# Designing a minibinder against a Comamonadaceae antitoxin domain

The target is the antitoxin Xre/MbcA/ParS-like toxin-binding domain-containing protein from Comamonadaceae.

Target sequence: MTRDIYVSAAEAAALLREGQQYRHDRLRAADMITVEEAGLIMGVDDSTIAAWIVAGKCIGLGDPDGAMKLPRWQFEPSAWSSIQRIGRSLGTRDCWQIFDFLETPASALGGLTPRVALEQGMPVQRVLAAATAYAH

Starting binder sequence: MRKLSEEEKKRVKEIFREAGIDDRGAEQFLRIARENEVDDPWDFNLIWQRIVAHNLYGVRDSKEAKRVARKYEGKFRELIKIIKER

All structures and outcomes here are computed predictions, not laboratory measurements.

## Design 1

Problem: What does histidine in place of Arg50, in the binder's third helix, do?

Solution: Predicted affinity increases, and this design becomes the incumbent, the best so far and the base for further mutations. Arginine forms a salt bridge with target Glu11 and rests against Leu15. Histidine keeps Leu15, hydrogen-bonds to Glu11 and adds contact with Val7, so its compact ring may fit more snugly here. Binder Lys66 also gains a hydrogen bond to target Thr104.

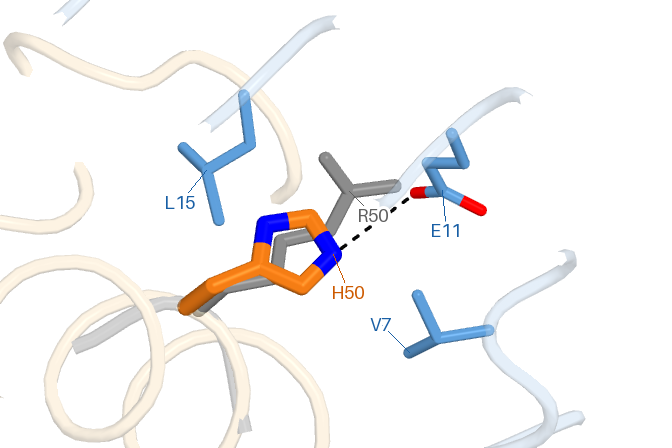
Histidine (orange) in place of Arg50 (gray), with target Val7, Glu11 and Leu15 in blue. In every panel, a dashed line is a polar contact in that particular model; the discussion ignores those that don't recur across predictions.

## Design 2

Problem: How does lysine in place of Tyr57, in the third helix, fare?

Solution: Predicted affinity decreases sharply. Either side chain only grazes target Arg3, but lysine brings a positive charge that may repel it. Elsewhere, binder Arg31 and His50 lose their hold on target Val7, and His50 its hydrogen bond to target Glu11.

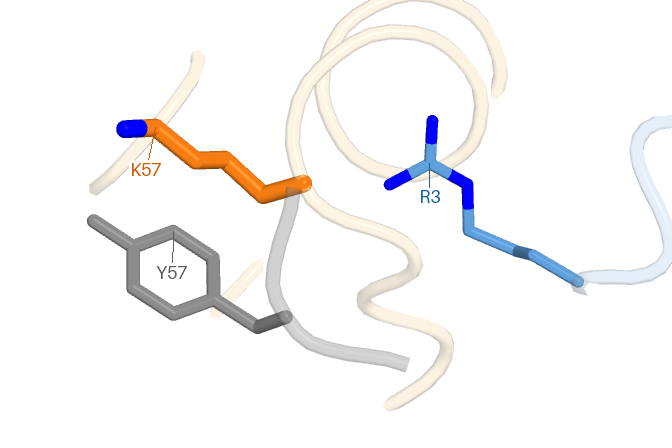
Lysine in place of Tyr57, with target Arg3.

## Design 3

Problem: What follows from tyrosine in place of Arg31, in the second helix?

Solution: The mutation is predicted to be very harmful. Arginine donates a hydrogen bond to the backbone of target Val7, whereas tyrosine finds no lasting partner, perhaps because its rigid ring cannot follow the same path. Binder Gln28 also loses its bond to the backbone of target Ile5.

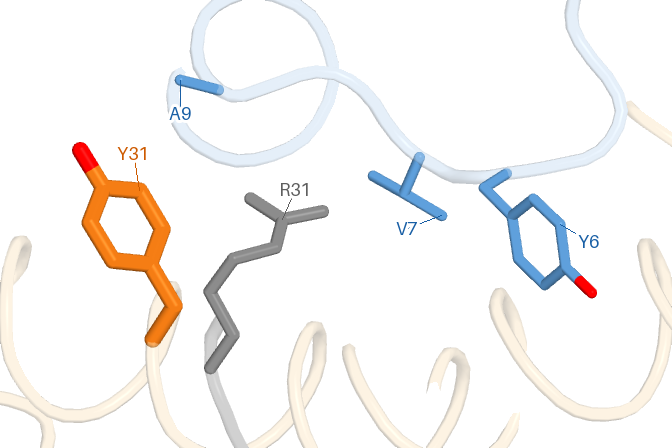
Tyrosine in place of Arg31, with target Tyr6, Val7 and Ala9.

## Design 4

Problem: What happens with tyrosine in place of Asn36, in the second helix, and arginine in place of Lys66, in the fourth?

Solution: Predicted affinity decreases greatly. In the incumbent, Asn36 touches target Leu16, while Lys66 forms a salt bridge with target Asp100 and a hydrogen bond with Thr104. The new design cannot be placed reliably on the target, so contacts cannot show which mutation matters.

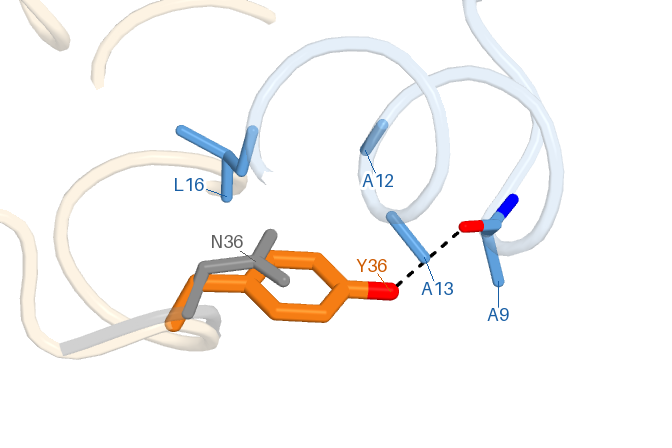
Tyrosine in place of Asn36, with target Ala9, Ala12, Ala13 and Leu16.

## Design 5

Problem: What is the effect of glycine in place of Glu73, in the fifth helix?

Solution: It is predicted to be harmful. Glutamate lies against target Tyr134, while glycine only brushes Tyr134 and Ala135. Binder Arg77 trades its hydrogen bond with target Gln97 for one to the Ala135 backbone. Losing the glutamate side chain is a plausible cost, and glycine also tends to loosen helices.

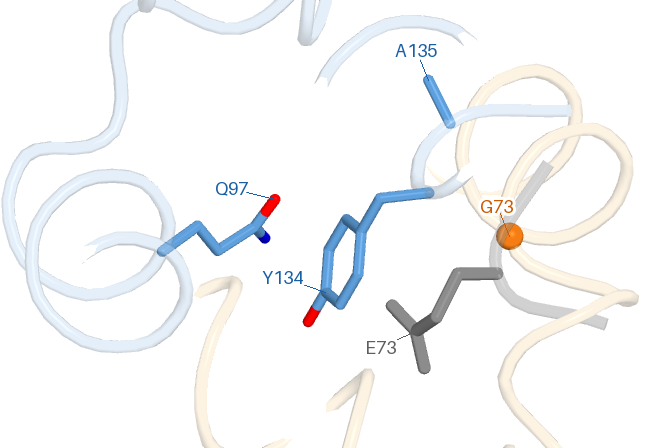
Glycine in place of Glu73, with target Gln97, Tyr134 and Ala135.

## Design 6

Problem: How does leucine in place of that same Glu73 fare?

Solution: Predicted affinity decreases. Leucine sits against target Tyr134 and adds Ala135, though binder Lys66 loses its hydrogen bond to target Thr104. Taken with glycine, this suggests that glutamate's charge or polarity supplies something that packing alone does not.

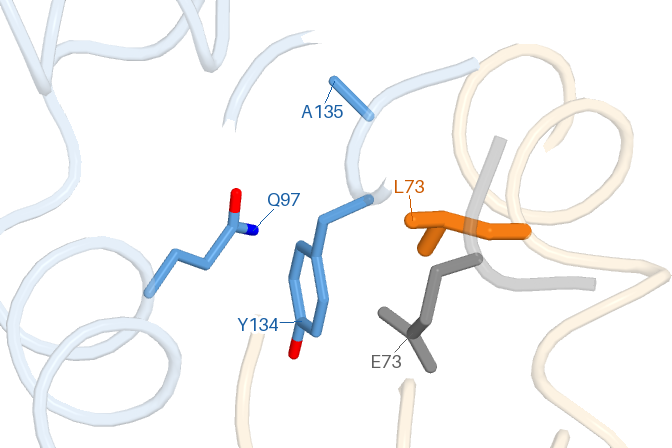
Leucine in place of Glu73, with target Gln97, Tyr134 and Ala135.

## Design 7

Problem: What comes of tryptophan in place of Gly25, in the second helix, with isoleucine in place of Val38, in the following loop?

Solution: Together they are predicted to be harmful. Both original residues hardly reach the target. Trp25 now covers target Asp4 through Val7, and Ile38 meets target Leu16. However, binder Gln28 and His50 stop packing against target Val7, and binder Leu46 leaves target Leu15. The added bulk may displace better contacts than it makes.

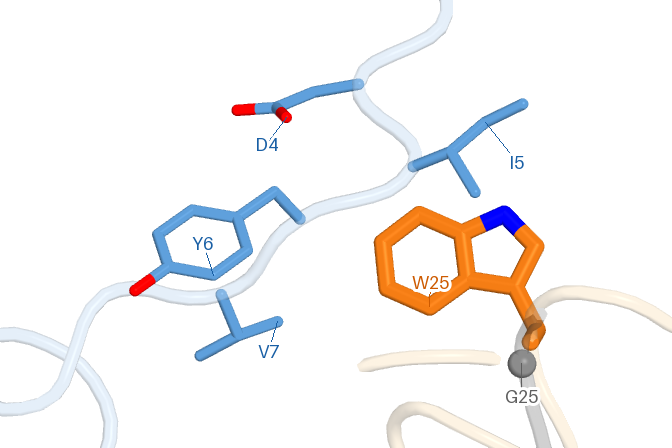
Tryptophan in place of Gly25, with target Asp4, Ile5, Tyr6 and Val7.

## Design 8

Problem: What happens with glutamine in place of Asn45 and glutamine in place of His54, both in the third helix?

Solution: Predicted affinity increases, and both mutations join His50 in the new incumbent. Asn45 has no stable partner, but the longer Gln45 hydrogen-bonds to target Tyr134. Gln54 retains histidine's contact with target Ile5 and its bond to the Asp4 backbone, and adds a bond to the Tyr6 backbone, as does binder Arg60. Flexible amides seem to suit these polar groups, though neither mutation can be credited alone.

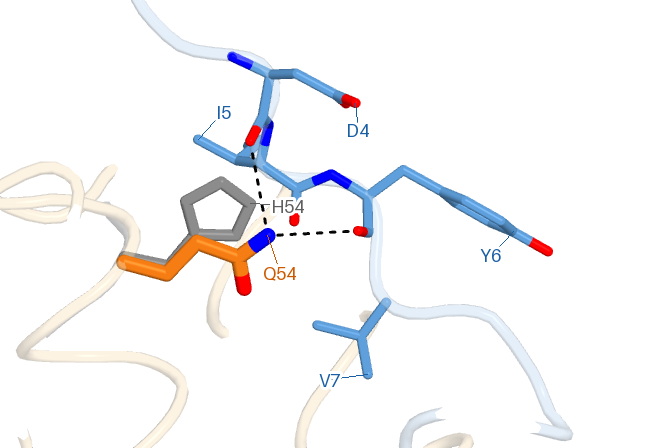
Glutamine in place of His54, with target Asp4, Ile5, Tyr6 and Val7.

## Design 9

Problem: What does histidine in place of Arg77, in the fifth helix, do?

Solution: This mutation is predicted to be harmful. Arginine touches target Thr92 and Ala135 and hydrogen-bonds to Gln97. Histidine keeps only Ala135, probably because it is too short to span the patch.

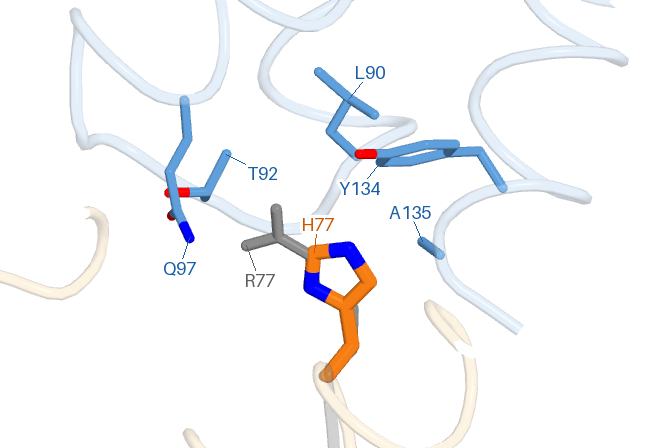
Histidine in place of Arg77, with target Thr92, Gln97, Ala135 and neighbors.

## Design 10

Problem: What follows from aspartate in place of Asn36, in the second helix?

Solution: Predicted affinity decreases steeply. Both residues lie against target Leu16 and are similar in shape, so the likely cost is a negative charge beside a hydrophobic side chain. Farther away, hydrogen bonds disappear between binder Gln28 and target Ile5, and between binder His50 and target Glu11.

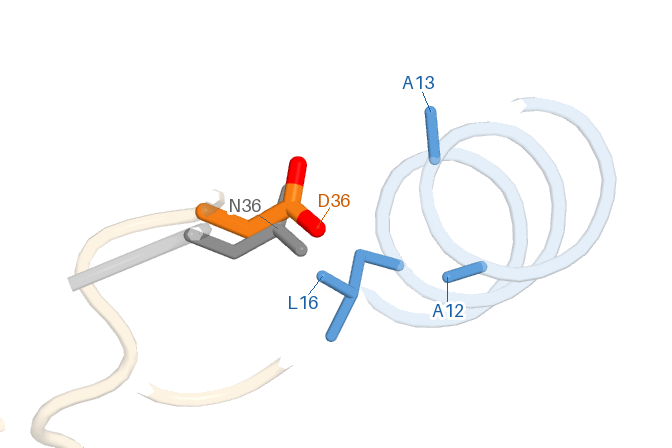
Aspartate in place of Asn36, with target Ala12, Ala13 and Leu16.

## Design 11

Problem: How does valine in place of Gln28, in the second helix, fare?

Solution: It is predicted to be very harmful. Glutamine hydrogen-bonds to the backbone of target Ile5 and Val7 while lying along Tyr6 and Val7. Valine, whose side chain cannot hydrogen-bond, keeps only Tyr6, and binder Arg31 and His50 also lose target Val7. New contacts, including a bond from binder Asp22 to target Tyr6, apparently cannot replace this anchor.

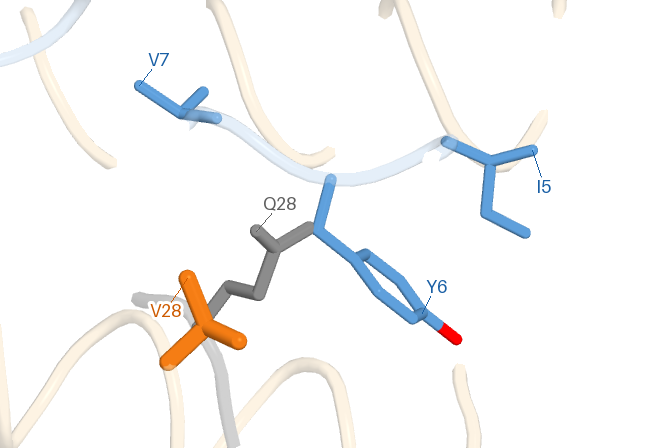
Valine in place of Gln28, with target Ile5, Tyr6 and Val7.

## Design 12

Problem: What comes of glutamate in place of Gln54, in the third helix, with methionine in place of Arg60, in the next loop?

Solution: There is a large decrease in predicted affinity. Gln54 and Arg60 each hydrogen-bond to the backbone of target Asp4 and Tyr6, and Arg60 forms salt bridges with target Asp4 and Glu11. Glu54 merely skims the surface, and Met60 makes no persistent contact. Adding an acid while removing a base probably suits this acidic patch poorly, although the effects are not separated.

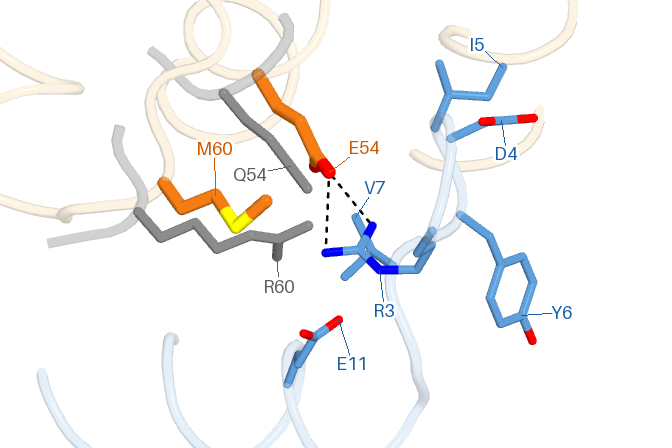
Glutamate in place of Gln54 and methionine in place of Arg60, with target Arg3 through Val7 and Glu11.

## Design 13

Problem: What is the effect of leucine in place of Asn55, in the third helix?

Solution: Predicted affinity decreases sharply. Asparagine rests against target Ile5, a contact that leucine fails to hold despite being more hydrophobic. Binder Gln54 also loses Ile5, and binder His50 loses target Glu11, suggesting that this stretch of helix sits less well.

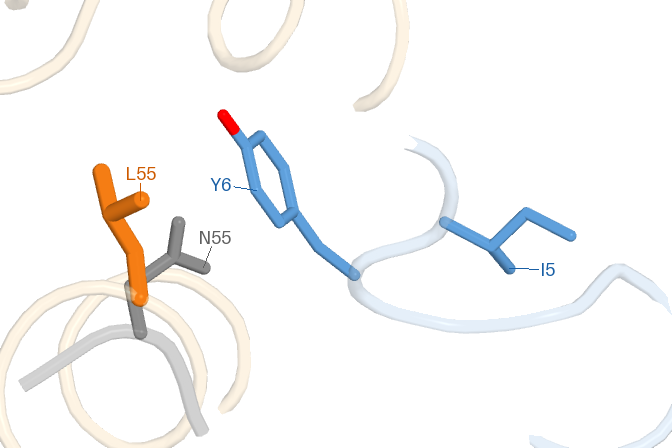
Leucine in place of Asn55, with target Ile5 and Tyr6.

## Design 14

Problem: What does tyrosine in place of Leu46, in the third helix, do?

Solution: The mutation is predicted to be harmful. Tyrosine preserves leucine's contact with target Leu15, reaches Gly19 and hydrogen-bonds to Glu18. Yet binder Gln28, Ile32 and His50 each lose an interaction with target Val7. The larger ring may make its local gains at the expense of the wider fit.

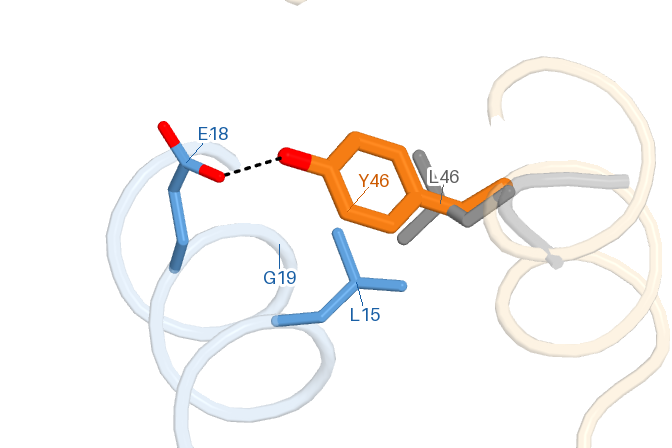
Tyrosine in place of Leu46, with target Leu15, Glu18 and Gly19.

## Design 15

Problem: What happens with histidine in place of Pro41 and tryptophan in place of Ile47, both in the third helix?

Solution: The pair is predicted to be very harmful. In the incumbent, Pro41 touches target Asp94 and its backbone hydrogen-bonds to target Gln97, while Ile47 meets target Leu16. No dependable arrangement emerges for the new complex, so crowding by the larger side chains is only a guess.

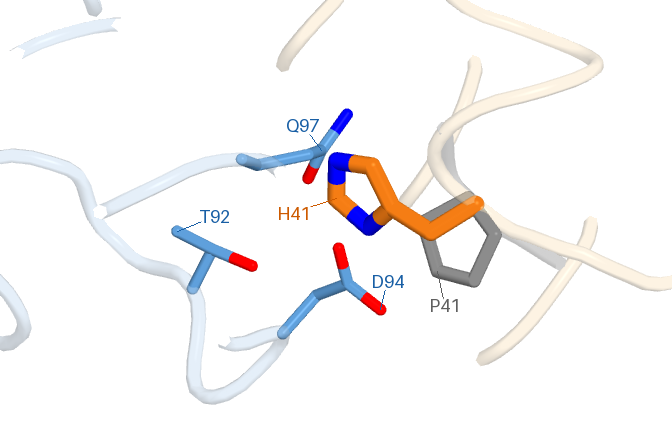
Histidine in place of Pro41, overlaid on the earlier design's pose, with target Thr92, Asp94 and Gln97.

## Design 16

Problem: What follows from methionine in place of Asp22, in a loop, and tyrosine in place of Gln28, in the second helix?

Solution: Predicted affinity decreases greatly. In the incumbent, Asp22 scarcely touches target Ile5, whereas Gln28 bonds to the backbone of target Ile5 and Val7. The new design's position is too uncertain to read contacts from. Losing the Gln28 amide would fit the valine result, but Met22 may contribute too.

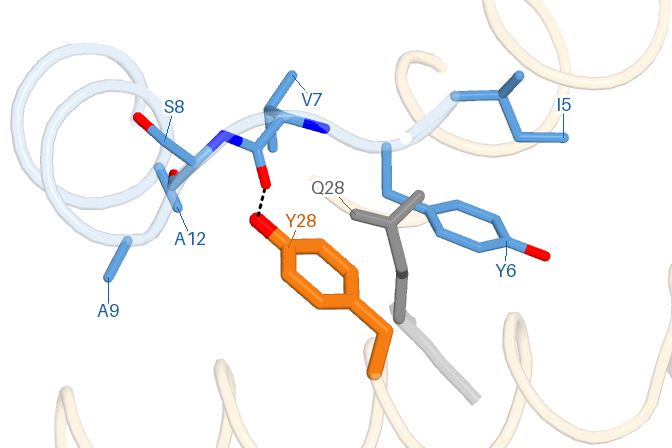
Tyrosine in place of Gln28, with target Ile5 through Ala9 and Ala12.

## Design 17

Problem: What comes of tryptophan in place of His50, in the third helix, with methionine in place of Lys66, in the fourth?

Solution: This combination is predicted to be very harmful. Trp50 keeps target Leu15 but loses Val7 and Glu11. Met66 lies against target Gln97 and Asp100, without lysine's salt bridge to Asp100 or hydrogen bond to Thr104. Binder Asp40 also loses its salt bridge with target Arg23. Lost polar pairing at either mutated site could explain the result.

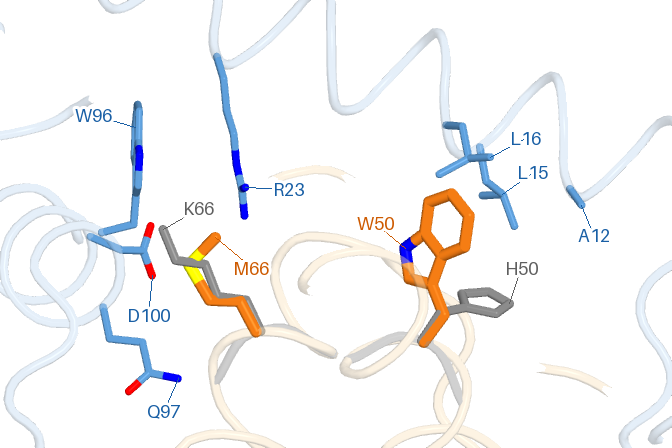
Tryptophan in place of His50 and methionine in place of Lys66, with the old binder overlaid on the new pose and target residues including Leu15, Gln97 and Asp100.

## Design 18

Problem: How does arginine in place of His50, in the third helix, fare?

Solution: Predicted affinity increases, making this design the incumbent. Arginine keeps target Leu15, gives up Val7 and replaces the hydrogen bond to Glu11 with a salt bridge. Binder Gln45 gains a hydrogen bond to target Gln97, while binder Gln54 and Ser62 lose contacts with target Ile5 and Glu18, respectively.

This reverses the first mutation, yet each direction is predicted to be helpful. The glutamines now at 45 and 54 may change what suits position 50, or the difference may reflect variation between predictions. The contacts do not settle it.

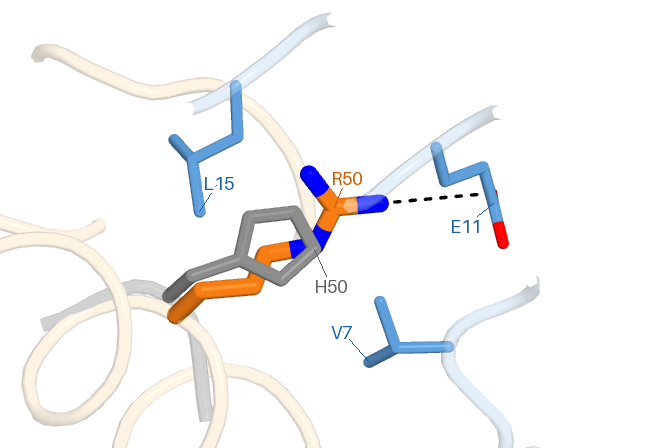
Arginine in place of His50, with target Val7, Glu11 and Leu15.

## What the target wants from a binder

Design 18 is the best overall, with a large increase in predicted affinity over the start and a confidently modelled interface. Its only net mutations are glutamine in place of Asn45 and glutamine in place of His54.

Final binder sequence: MRKLSEEEKKRVKEIFREAGIDDRGAEQFLRIARENEVDDPWDFQLIWQRIVAQNLYGVRDSKEAKRVARKYEGKFRELIKIIKER

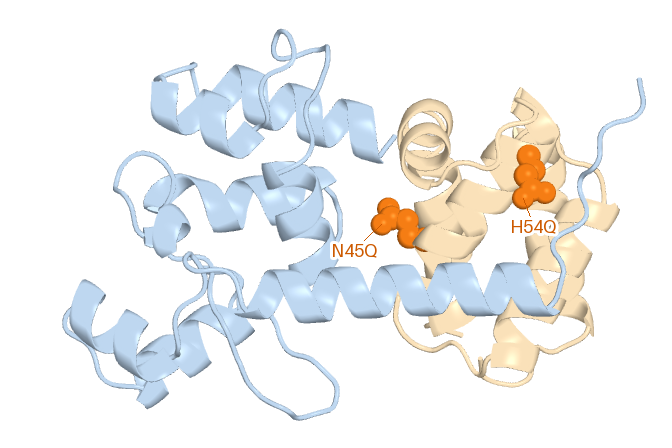
The whole final complex, with the target pale blue, the binder pale orange and side chains that differ from the start as orange spheres.

The predictions favor long polar side chains that hydrogen-bond to the target's backbone from Asp4 to Val7. Binder Gln28, Arg31, Gln54 and Arg60 do this, with Asn55 resting alongside. They also favor positive charges facing the target's acids: binder Arg60 at target Asp4 and Glu11, binder Lys66 at target Asp100 and, in the final setting, binder Arg50 at Glu11.

In the middle, the favored design keeps medium-sized hydrophobic residues, binder Ile32, Leu46 and Ile47, against target Val7, Ala12, Leu15 and Leu16, with neutral binder Asn36 beside them. Binder Trp42 contacts target Tyr22, Arg23, Trp96 and Asp100, though no mutation tests it. Around target Gln97 and Tyr134, the predictions prefer the polar reach of binder Gln45, Glu73 and Arg77.

They disfavor an acid at binder position 36, lysine at 57, leucine at 55, the loss of side chains that bond to the target's backbone, and added bulk that gains local contacts while loosening the existing hold on target Val7.